A binder for this site on CDP-diacylglycerol pyrophosphatase from Enterobacteriaceae faced mixed chemistry. Hydrophobic side chains, which favor burial, lay close to acidic ones, which are costly to bury without a polar partner. The binder was a nanobody (VHH), and each variant was built on and compared with the best design so far, called the baseline. All structures and effects on binding came from computational prediction, not laboratory measurement.

Target sequence: MVRHRKKYLGLFFAVLVVAGAAGGWYWHEREWKAGALWRIVSEKCVPGEQKNHNPAPCKEVNLQQGYVLLKDLNGPLQFLLMPVERITGIESPELLSPTTPNFFWDAWHERGVMAEKRGAPVPDTAISLAINSPTGRTQNQLHIHISCLRNDIRQTIDKFQYAVGAQWQPFPDNLAGEEWLARTLTPEELKNQSLFINFAQQVGGAAKQMGHFSLALVALKSGKLLALATERDLLHGNPASAEVLQDHTCAILTTPETQKP

Starting nanobody: DVQLVESGGGLVQPGGSLRLSCAASGRALSDLSMGWFRQAPGKEREFIGAISQDGGSTYYALSEKGRFTISRDNSKNTLYLQMNSLRPEDTAVYYCAAREGIIGFRRGYKYWGQGTLVTVSS

Predicted structure:
């Protein structure tokens, strides 16, 4: 009995040590892979611009405004706007400081890179900005996706665009099968206040758990903008990924106006 | 584990008004988003509207057209439904419900009251 208990206790502790080591190795590999965008920014783009006036692989390094712009490999016209500083994502408390750069404005301001890359106009109504939550992303350097809006999402937004006012309110229909809060704003309003700060201040309870949310920005035909927010709901399959509203193939740019939905 | 108890139901004339209350216990309403539902005899339960944890965001089903107002008093741990211009088709059992989260008003309700009957009849 004592001899068997010591044998089982020894085996039990050995299994715990192996499981702990395997878990530690898995965590390290996952964290390393999630740092790839930060290494691009910090080890290549920013140093290259500072030393040689060469932002490669980034399209642009804007040290004064505190961001870089990177062409993403996925899709013909997708770009990522990222801070020059290490900020992991929407959950980062720095985003709620008035001294932090207005990254949603920076991304909207830089949207013209899509037309430049395309060699043809890209109307504002075909563009979508998105930031995913921690559960909806694989990289832990903040990145705002600048890319095309899904055609079906454009159509649903157009149907309800006049139902959404200037204060955060539920969007009248689901978008990509999920519920969203929405508000309209002008481009001047976006420029004058960070969307992160506005959302945290105006949506009760949001400031304490910003990492539960994902934000998107699209244009309306009126020339106003529509801000959208969704909340993580893993039980119903919503990781809070506003990128779900985007189509990186940019099918919206090849669809004639006379084609249905 | 929150318990919800509706009150304020009763008989009211068409065109009248009624205020329903939903008292919560076991947990603070300030941690929950709240909704109102109703179920008419022989029909499925119908969503009326919802209100966020701090009362800053409200959502109403399109059919309500401004006749109903949802409010909350977190200091009294109580949710309210003010119903105006009542019609016979508003006759139903009215339920309050609570859910986790800040966004998402139409689904995901975990906690339900027993209901209070509203009858609109001349």
């Amino acid at each position: 009995m004592v001899r068997h208990r010591k044998k089982y206790l020894g085996l039990f502790f050995a299994v715990l040590v192996v499981a702990g080591a395997a878990g530690g190795w898995y965590w390290h590999e996952r964290e390393w892979k999630a740092g790839a965008l930060w290494r691009i920014v910090s080890e290549k783009c920013v140093p290259g611009e500072q030393k040689n006036h060469n932002p490669a692989p980034c399209k642009e390094v804007n040290l004064q405004q505190g961001y870089v712009l990177l062409k993403d490999l996925n899709g013909p016209l997708q770009f990522l706007l990222m801070p020059v500083e290490r900020i992991t994502g929407i959950e980062s408390p720095e985003l709620l400081s008035p001294t932090t750069p207005n990254f949603f404005w920076d991304a909207w301001h830089e949207r013209g890179v899509m037309a430049e890359k395309r060699g043809a106009p890209v109307p504002d109504t075909a563009i979508s900005l998105a930031i995913n939550s921690p559960t909806g992303r694989t990289q832990n350097q903040l990145h705002i996706h600048i890319s095309c809006l899904r055609n079906d999402i454009r159509q649903t937004i157009d149907k309800f665009q006049y139902a959404v006012g200037a204060q955060w309110q539920p969007f009248p229909d689901n978008l990509a099968g999920e519920e969203w809060l929405a508000r309209t704003l002008t481009p001047e309003e976006l420029k004058n206040q960070s969307l992160f700060i506005n959302f945290a201040q105006q949506v009760g309870g949001a400031a304490k758990q910003m990492g539960h949310f994902s934000l998107a920005l699209v244009a309306l035909k009126s020339g106003k903008l529509l801000a959208l927010a969704t909340e993580r709901d893993l039980l119903h399959g919503n990781p809070a990924s506003a990128e779900v509203l985007q189509d990186h193939t940019c099918a919206i740019l090849t669809t004639p106006e006379t084609q249905k939905p | 584990d929150v318990q919800l108890v509706e009150s304020g139901g009763g008989l009211v004339q068409p065109g009248g008004s009624l205020r329903l209350s939903c008292a919560a216990s076991g947990r603070a309403l300030s941690d929950l988003s709240m909704g109102w539902f109703r179920q008419a005899p022989g029909k499925e339960r119908e969503f009326i509207g919802a209100i966020s944890q701090d009362g800053g965001s409200t959502y109403y089903a399109l059919s309500e057209k401004g006749r109903f107002t949802i409010s909350r008093d977190n200091s009294k741990n109580t949710l309210y439904l003010q119903m105006n211009s009542l019609r016979p088709e508003d006759t139903a059992v009215y339920y309050c419900a609570a859910r986790e989260g800040i966004i998402g008003f139409r689904r995901g309700y975990k906690y339900w009251g027993q209901g209070t009957l509203v009858t609109v009849s001349s």

Numbering runs sequentially along each chain and follows no antibody scheme. Below, residues numbered above 160 are the target's, and all others are the binder's.

## Variant 1: D54P

D54, in the binder's CDR2, rested against target G204. With proline in its place, predicted affinity was similar, and the baseline stayed. P54 only grazed G204 and G205, suggesting that the aspartate's charge and contact had contributed little.

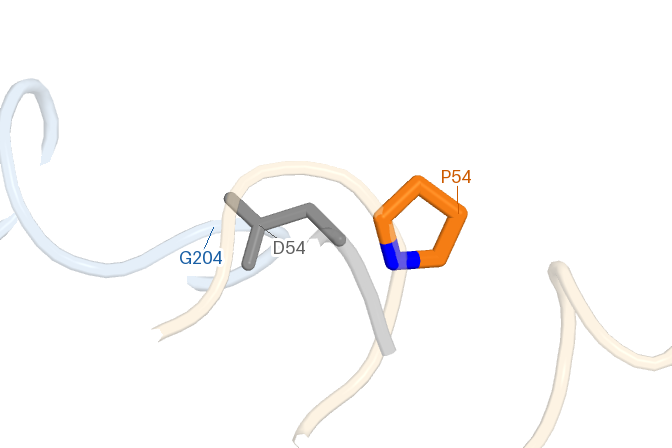
D54P beside target G204, with the old side chain gray, the new one orange and the target blue. Dashes in these pictures mark polar contacts in a single prediction; the text goes by what most predictions agree on, which may be fewer bonds.

## Variant 2: T58K/I103L

T58 in CDR2 had no steady partner, whereas I103 in CDR3 lay against target W180, L181, F213, A229, T230 and E231. The variant's binding was predicted to be worse. K58 found no partner either. L103 kept the backbone hydrogen bond to E231 but lost W180, A229 and T230, while binder F105 lost its P170 contact and backbone bond to E179. Leucine's different branching may have fitted less well, although neither swap was tested alone.

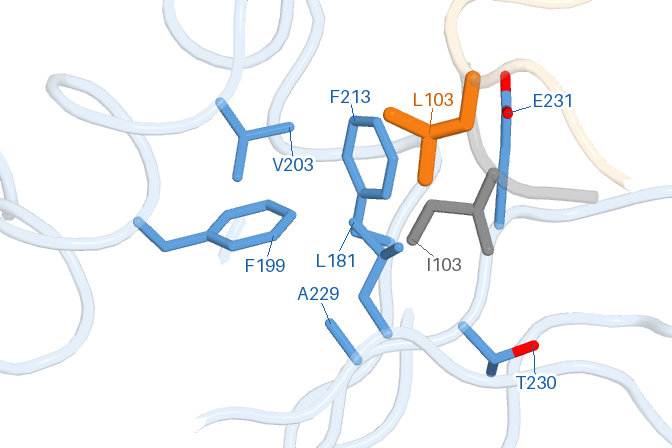
I103L among target residues including L181, F213, A229 and E231.

## Variant 3: D54Q

Glutamine replaced the aspartate that touched target G204. The expected effect was neither stronger nor weaker binding, so the swap was not kept. Q54 made no steady contact, while binder Y59 picked up target Q169. The G204 contact again looked dispensable.

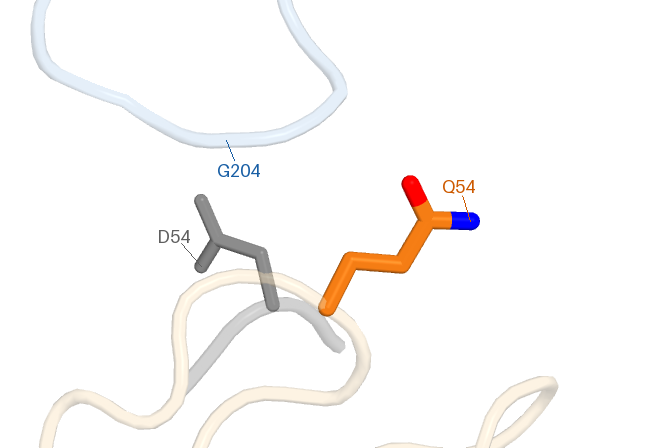
D54Q next to target G204.

## Variant 4: I102T/I103N

Both CDR3 isoleucines became polar residues. I102 had touched target G205, Q209 and F213, I103 had covered the patch around L181, and each had bonded to E231 through its backbone. The prediction was a large loss in affinity. No reliable bound arrangement emerged, so new contacts could not be read. Removing neighboring hydrophobic side chains together probably left too little to cover F213.

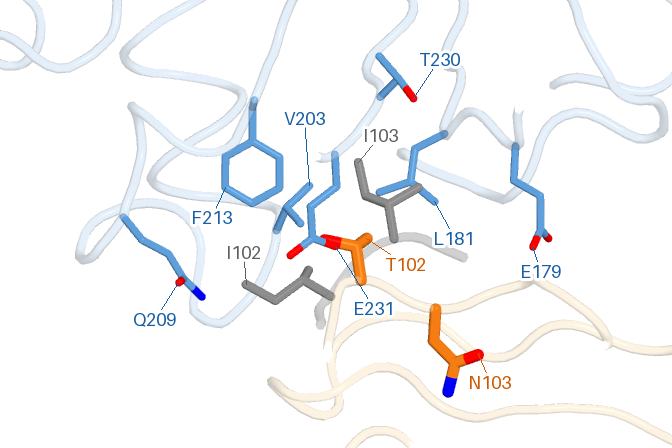
I102T/I103N laid onto the earlier design's pose, near target L181, Q209, F213 and E231.

## Variant 5: G101S/R107Y

In CDR3, G101 just brushed target E231, and R107 formed a salt bridge with E178. With both swaps, computed affinity was lower. S101 remained a marginal contact, and Y107 leaned on E179 without the salt bridge. Binder S52 and S57 gained contacts with G204 and Q202, respectively. An aromatic ring may have suited this acidic loop poorly, or losing glycine may have strained CDR3.

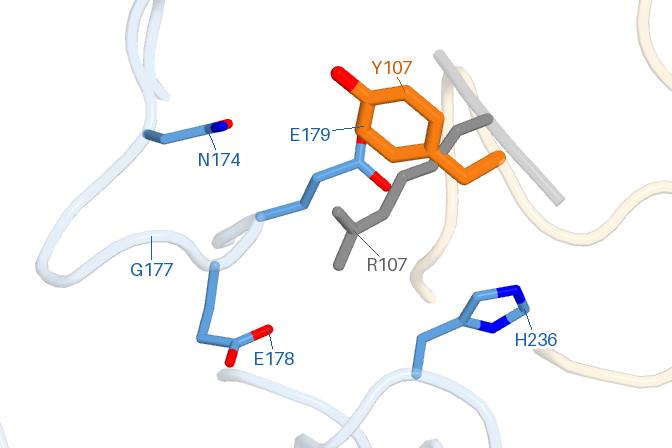
R107Y beside target N174, G177, E178 and E179.

## Variant 6: I103H

Histidine replaced the isoleucine lying across target L181, F213 and A229. Modelled binding was judged worse. H103 kept F213 and the backbone bond to E231, but left L181 and A229 for V203 and G204, hydrogen-bonding to the G204 backbone. Binder F105 lost its backbone bond to E179. The rigid ring apparently could not settle where isoleucine had.

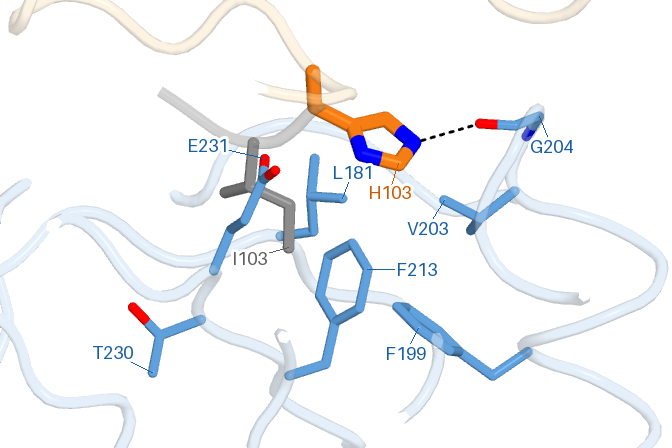
I103H with target L181, V203, G204, F213 and E231.

## Variant 7: G101A/R107Y

Alanine replaced the glycine at the edge of target E231, and tyrosine again replaced the arginine paired with E178. Binding was expected to weaken. A101 hardly touched E231, while Y107 lay against E179 and bonded to it through the backbone. Neighboring R106 lost its hydrogen bond to N174 and its packing against E179. Since both tyrosine variants also removed G101, either position could have been responsible.

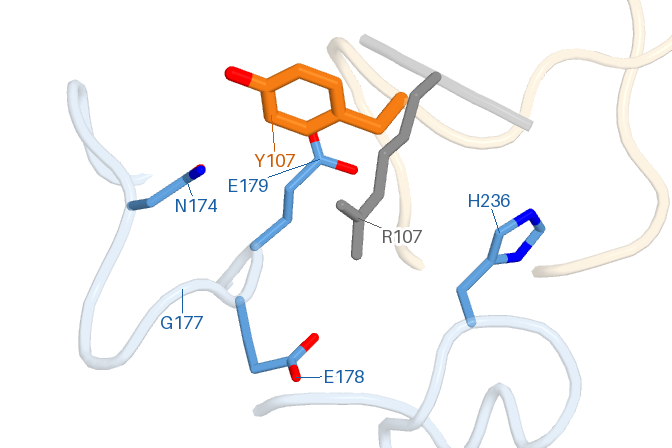
R107Y with target N174, E178, E179 and H236.

## Variant 8: I103S/K110D

I103 covered the target's hydrophobic strand residues, while K110, further along CDR3, had no steady contact. This pair gave a predicted gain in affinity and became the baseline.

S103 kept the backbone bond to E231 and added a side-chain hydrogen bond to it, and D110 hydrogen-bonded to H236. Binder R99 gained a salt bridge with D233, I102 reached A206 and Y59 reached Q169. In exchange, R107 lost its E178 salt bridge, and F105 lost its P170 contact and backbone bond to E179. A small hydroxyl group can satisfy a carboxylate without crowding it, which may have repaid the lost packing, but the benefit could equally have come from D110.

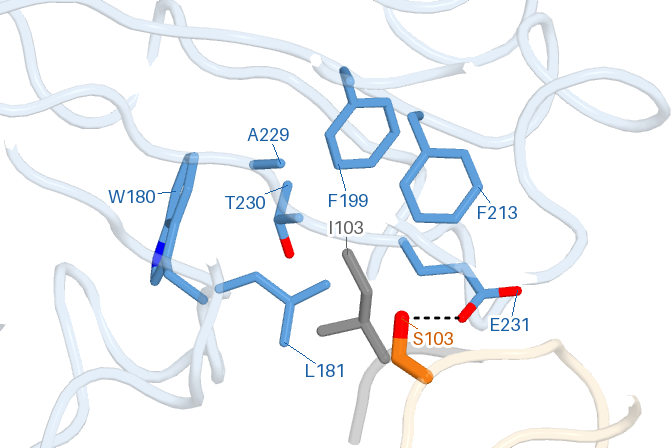
I103S among target W180, L181, F213, A229 and E231.

## Variant 9: D54Y/Y59G

Both swaps fell in CDR2, where D54 touched target G204 and Y59 lay against Q169 and P170. Predicted affinity was far lower, and the nanobody could not be placed with confidence. Aromatic rings pack well against proline, and position 54 had tolerated other swaps, so losing Y59 was a plausible cause. A clash from the bulkier Y54 could not be excluded.

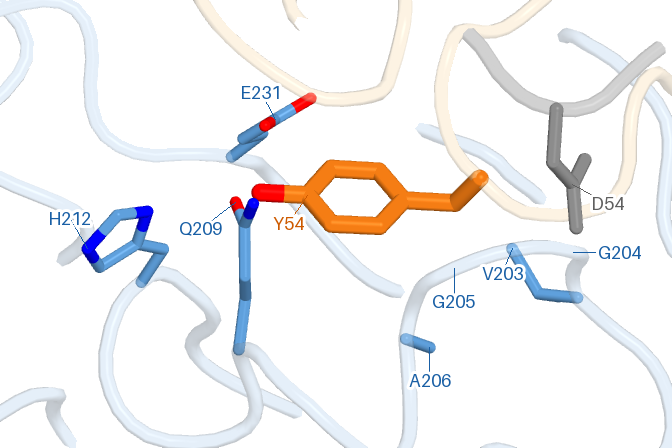
D54Y laid onto the earlier design's pose, near target V203, G204, G205 and Q209.

## Variant 10: S33T/G104I

S33 in CDR1 had no steady target contact, and G104 in CDR3 only skimmed P170. The variant's modelled binding was better, and both swaps were carried forward. T33 still had no partner, I104 lightly touched P170 and L181, and the contacts of D54 with G204 and Y59 with Q169 disappeared. These contacts did not explain the gain, though a β-branched residue in place of glycine might have steadied the loop.

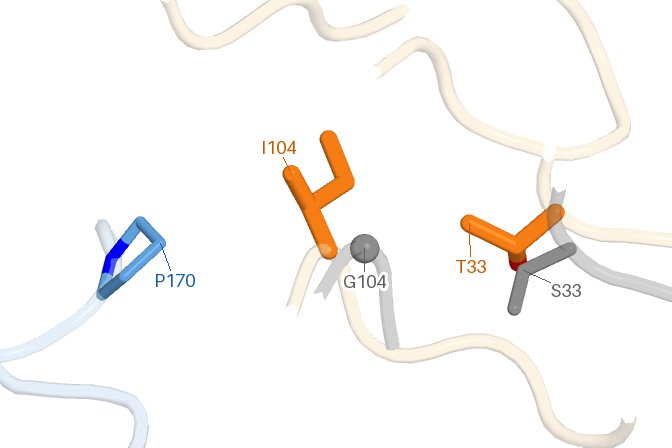
G104I and S33T, shown with target P170.

## Variant 11: S103R

Arginine replaced the serine that sat against target L181 and hydrogen-bonded to E231. The expected result was much weaker binding. R103 formed a salt bridge with E231, touched V203 and F213, and bonded to Q209 and the G204 backbone. However, binder I102 lost A206, F213 and its backbone bond to E231. The long side chain seemed to win its contacts by displacing its neighbor.

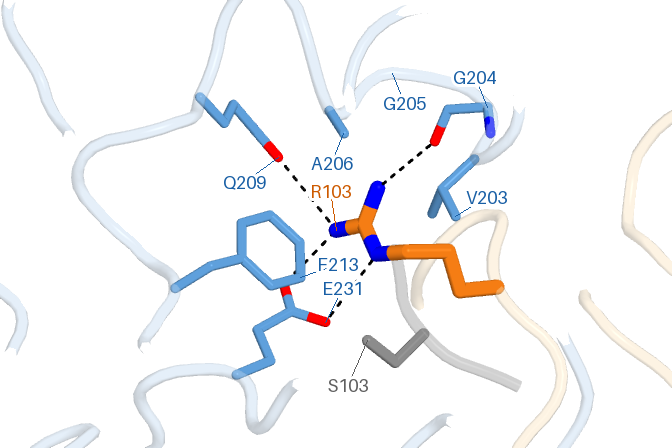
S103R among target V203, G204, Q209, F213 and E231.

## Variant 12: R107T

In this baseline, R107 hydrogen-bonded to the backbone of target G177 and held E179 through packing and a backbone bond. Threonine brought a computed gain in affinity and was kept. T107 gave up G177 but preserved the E179 contacts and added a side-chain hydrogen bond there, while binder R106 gained one to N174. A short, well-placed hydroxyl apparently served this acidic loop better than a flexible positive charge.

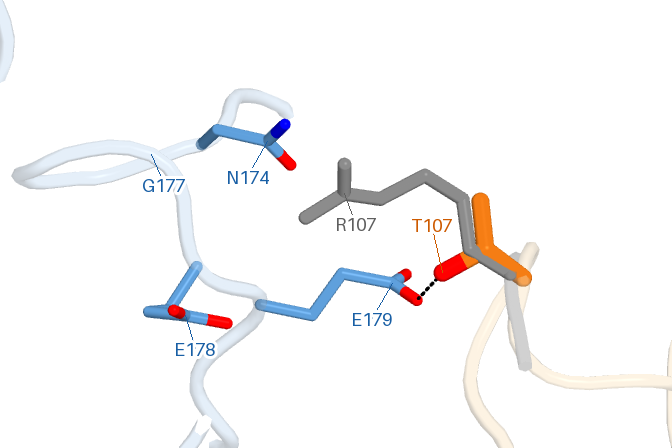
R107T beside target N174, G177, E178 and E179.

## Variant 13: S103R/I104L

S103 touched target L181 and bonded to E231, and I104 now rested on P170. With both replaced, predicted affinity was far lower. R103 made a salt bridge with E231 but lacked the backbone bond, and L104 scarcely reached P170. Binder R99, R106 and D110 lost their links to E231, F171 and H236, respectively. Crowding by arginine was a likely cause, given its effect alone, though leucine may have contributed.

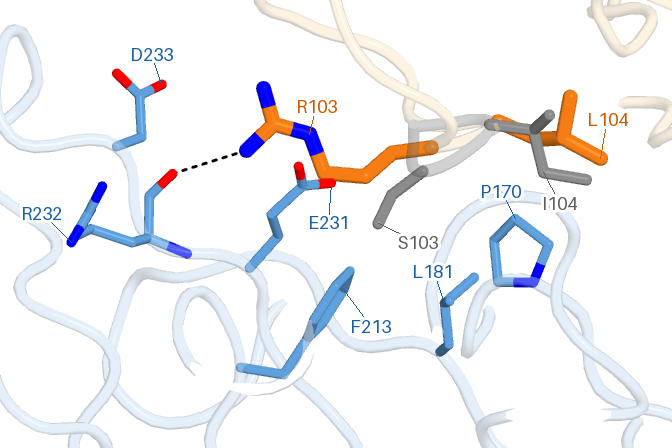
S103R/I104L with target P170, L181, F213 and E231.

## Variant 14: F105M

Methionine replaced the CDR3 phenylalanine lying against target E179, W180 and L181. Binding was predicted to be worse. M105 kept those partners and added P170, but I104 lost its packing there, R106 lost its bond to the F171 backbone, and R99 switched its salt bridge from E231 to E179. A flexible chain may have supported the surrounding loop less well than a flat ring.

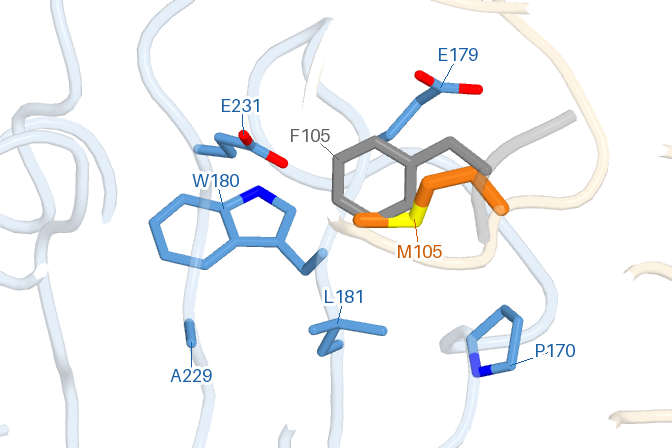
F105M against target P170, E179, W180 and L181.

## Variant 15: I102V/F105Y

This variant shortened I102, which touched target G205, A206 and F213, and added a hydroxyl to F105, which lay along E179, W180 and L181. Binding was expected to become much weaker. No dependable complex was obtained, and this pair alone could not distinguish lost packing at 102 from a poor fit at 105.

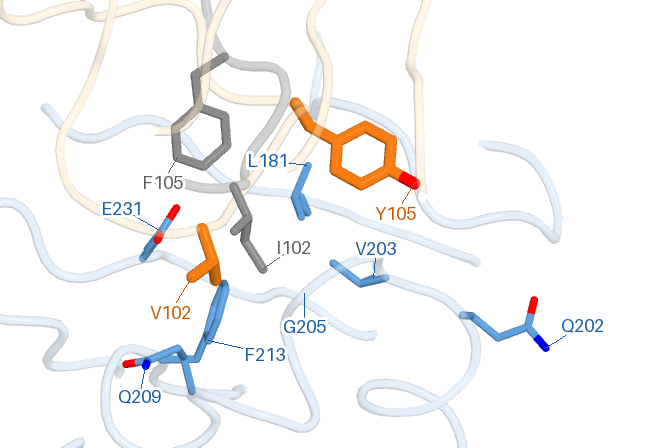
I102V/F105Y with target L181, G205, Q209 and F213.

## Variant 16: F105Y/G108R

Tyrosine again replaced the phenylalanine beside target L181, and arginine replaced G108, a CDR3 residue in glancing contact with D233 and H236. The computed result was a large loss in affinity. The binding geometry was too uncertain to interpret, and added bulk at either position might have disturbed the loop.

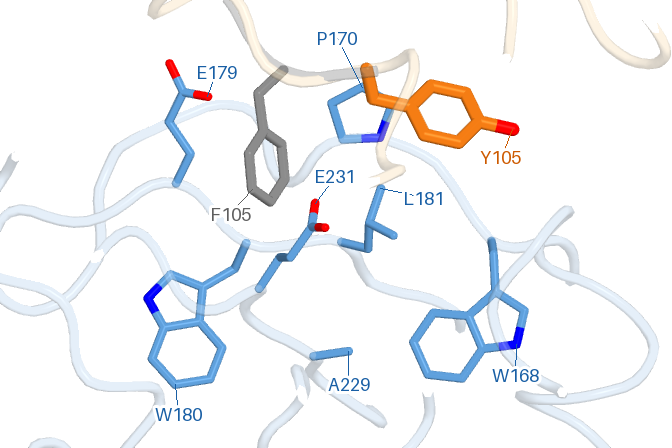
F105Y near target P170, E179, W180 and L181.

## Variant 17: F105Y

Here the only swap was at F105, the ring against target E179, W180 and L181. Predicted affinity was far lower, again without a trustworthy placement. The hydroxyl was thus enough to account for the paired F105Y results, although that did not show I102V or G108R to be harmless. It may have lacked room, or been buried without a hydrogen-bond partner.

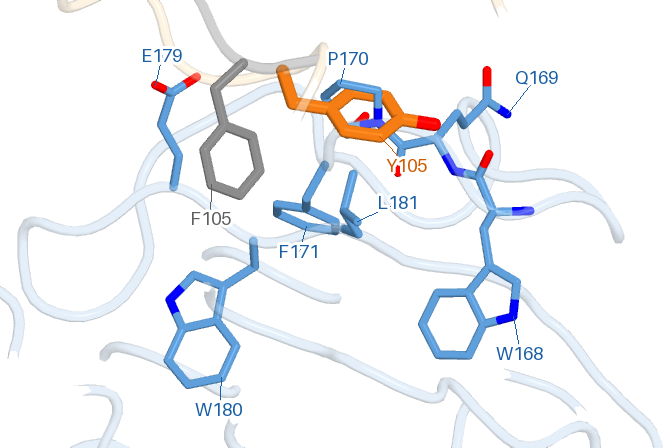
F105Y laid onto the earlier design's pose, near target W168, P170, F171 and L181.

## The resulting design

The best design was variant 12, which carried S33T/I103S/G104I/R107T/K110D. It was predicted to bind far better than the start, and its interface was modelled with confidence.

Final sequence: DVQLVESGGGLVQPGGSLRLSCAASGRALSDLTMGWFRQAPGKEREFIGAISQDGGSTYYALSEKGRFTISRDNSKNTLYLQMNSLRPEDTAVYYCAAREGISIFRTGYDYWGQGTLVTVSS

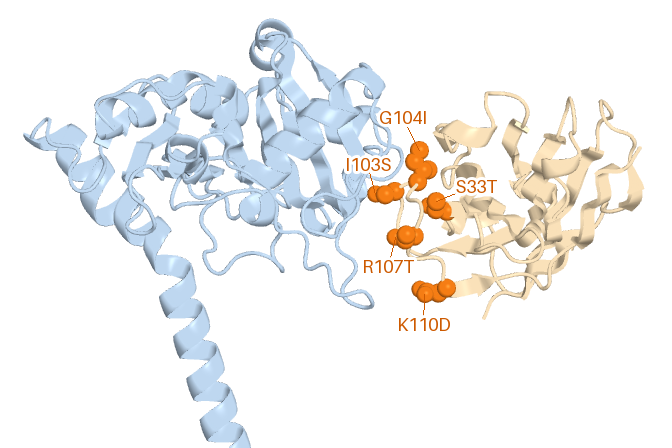
The whole final complex, with the target pale blue, the binder pale orange and side chains that differ from the start as orange spheres.

The predictions favored an interface carried by CDR3, with nonpolar side chains on the hydrophobic patches. Binder I102 covered target G205, A206 and F213, and F105 lay along E179, W180 and L181. I104 met P170, as did Y59 from CDR2. Position 105 preferred phenylalanine to both alternatives, whereas position 54 accepted proline or glutamine.

Against the target's acids, the predictions favored small hydroxyl side chains backed by main-chain hydrogen bonds: T107 at E179 and S103 at E231. Binder R106 and R99 supplied the respective salt bridges, and D110 bonded to H236. Of the retained swaps, only R107T was tested alone.

The clearest things to avoid were tyrosine or methionine at 105 and arginine or histidine at 103. Paired swaps also cautioned against removing Y59, making 102 and 103 polar together, or combining tyrosine at 107 with the loss of G101. Overall, the modelled site favored side chains that fitted closely, and an added salt bridge did not make up for displacing a well-seated neighbor.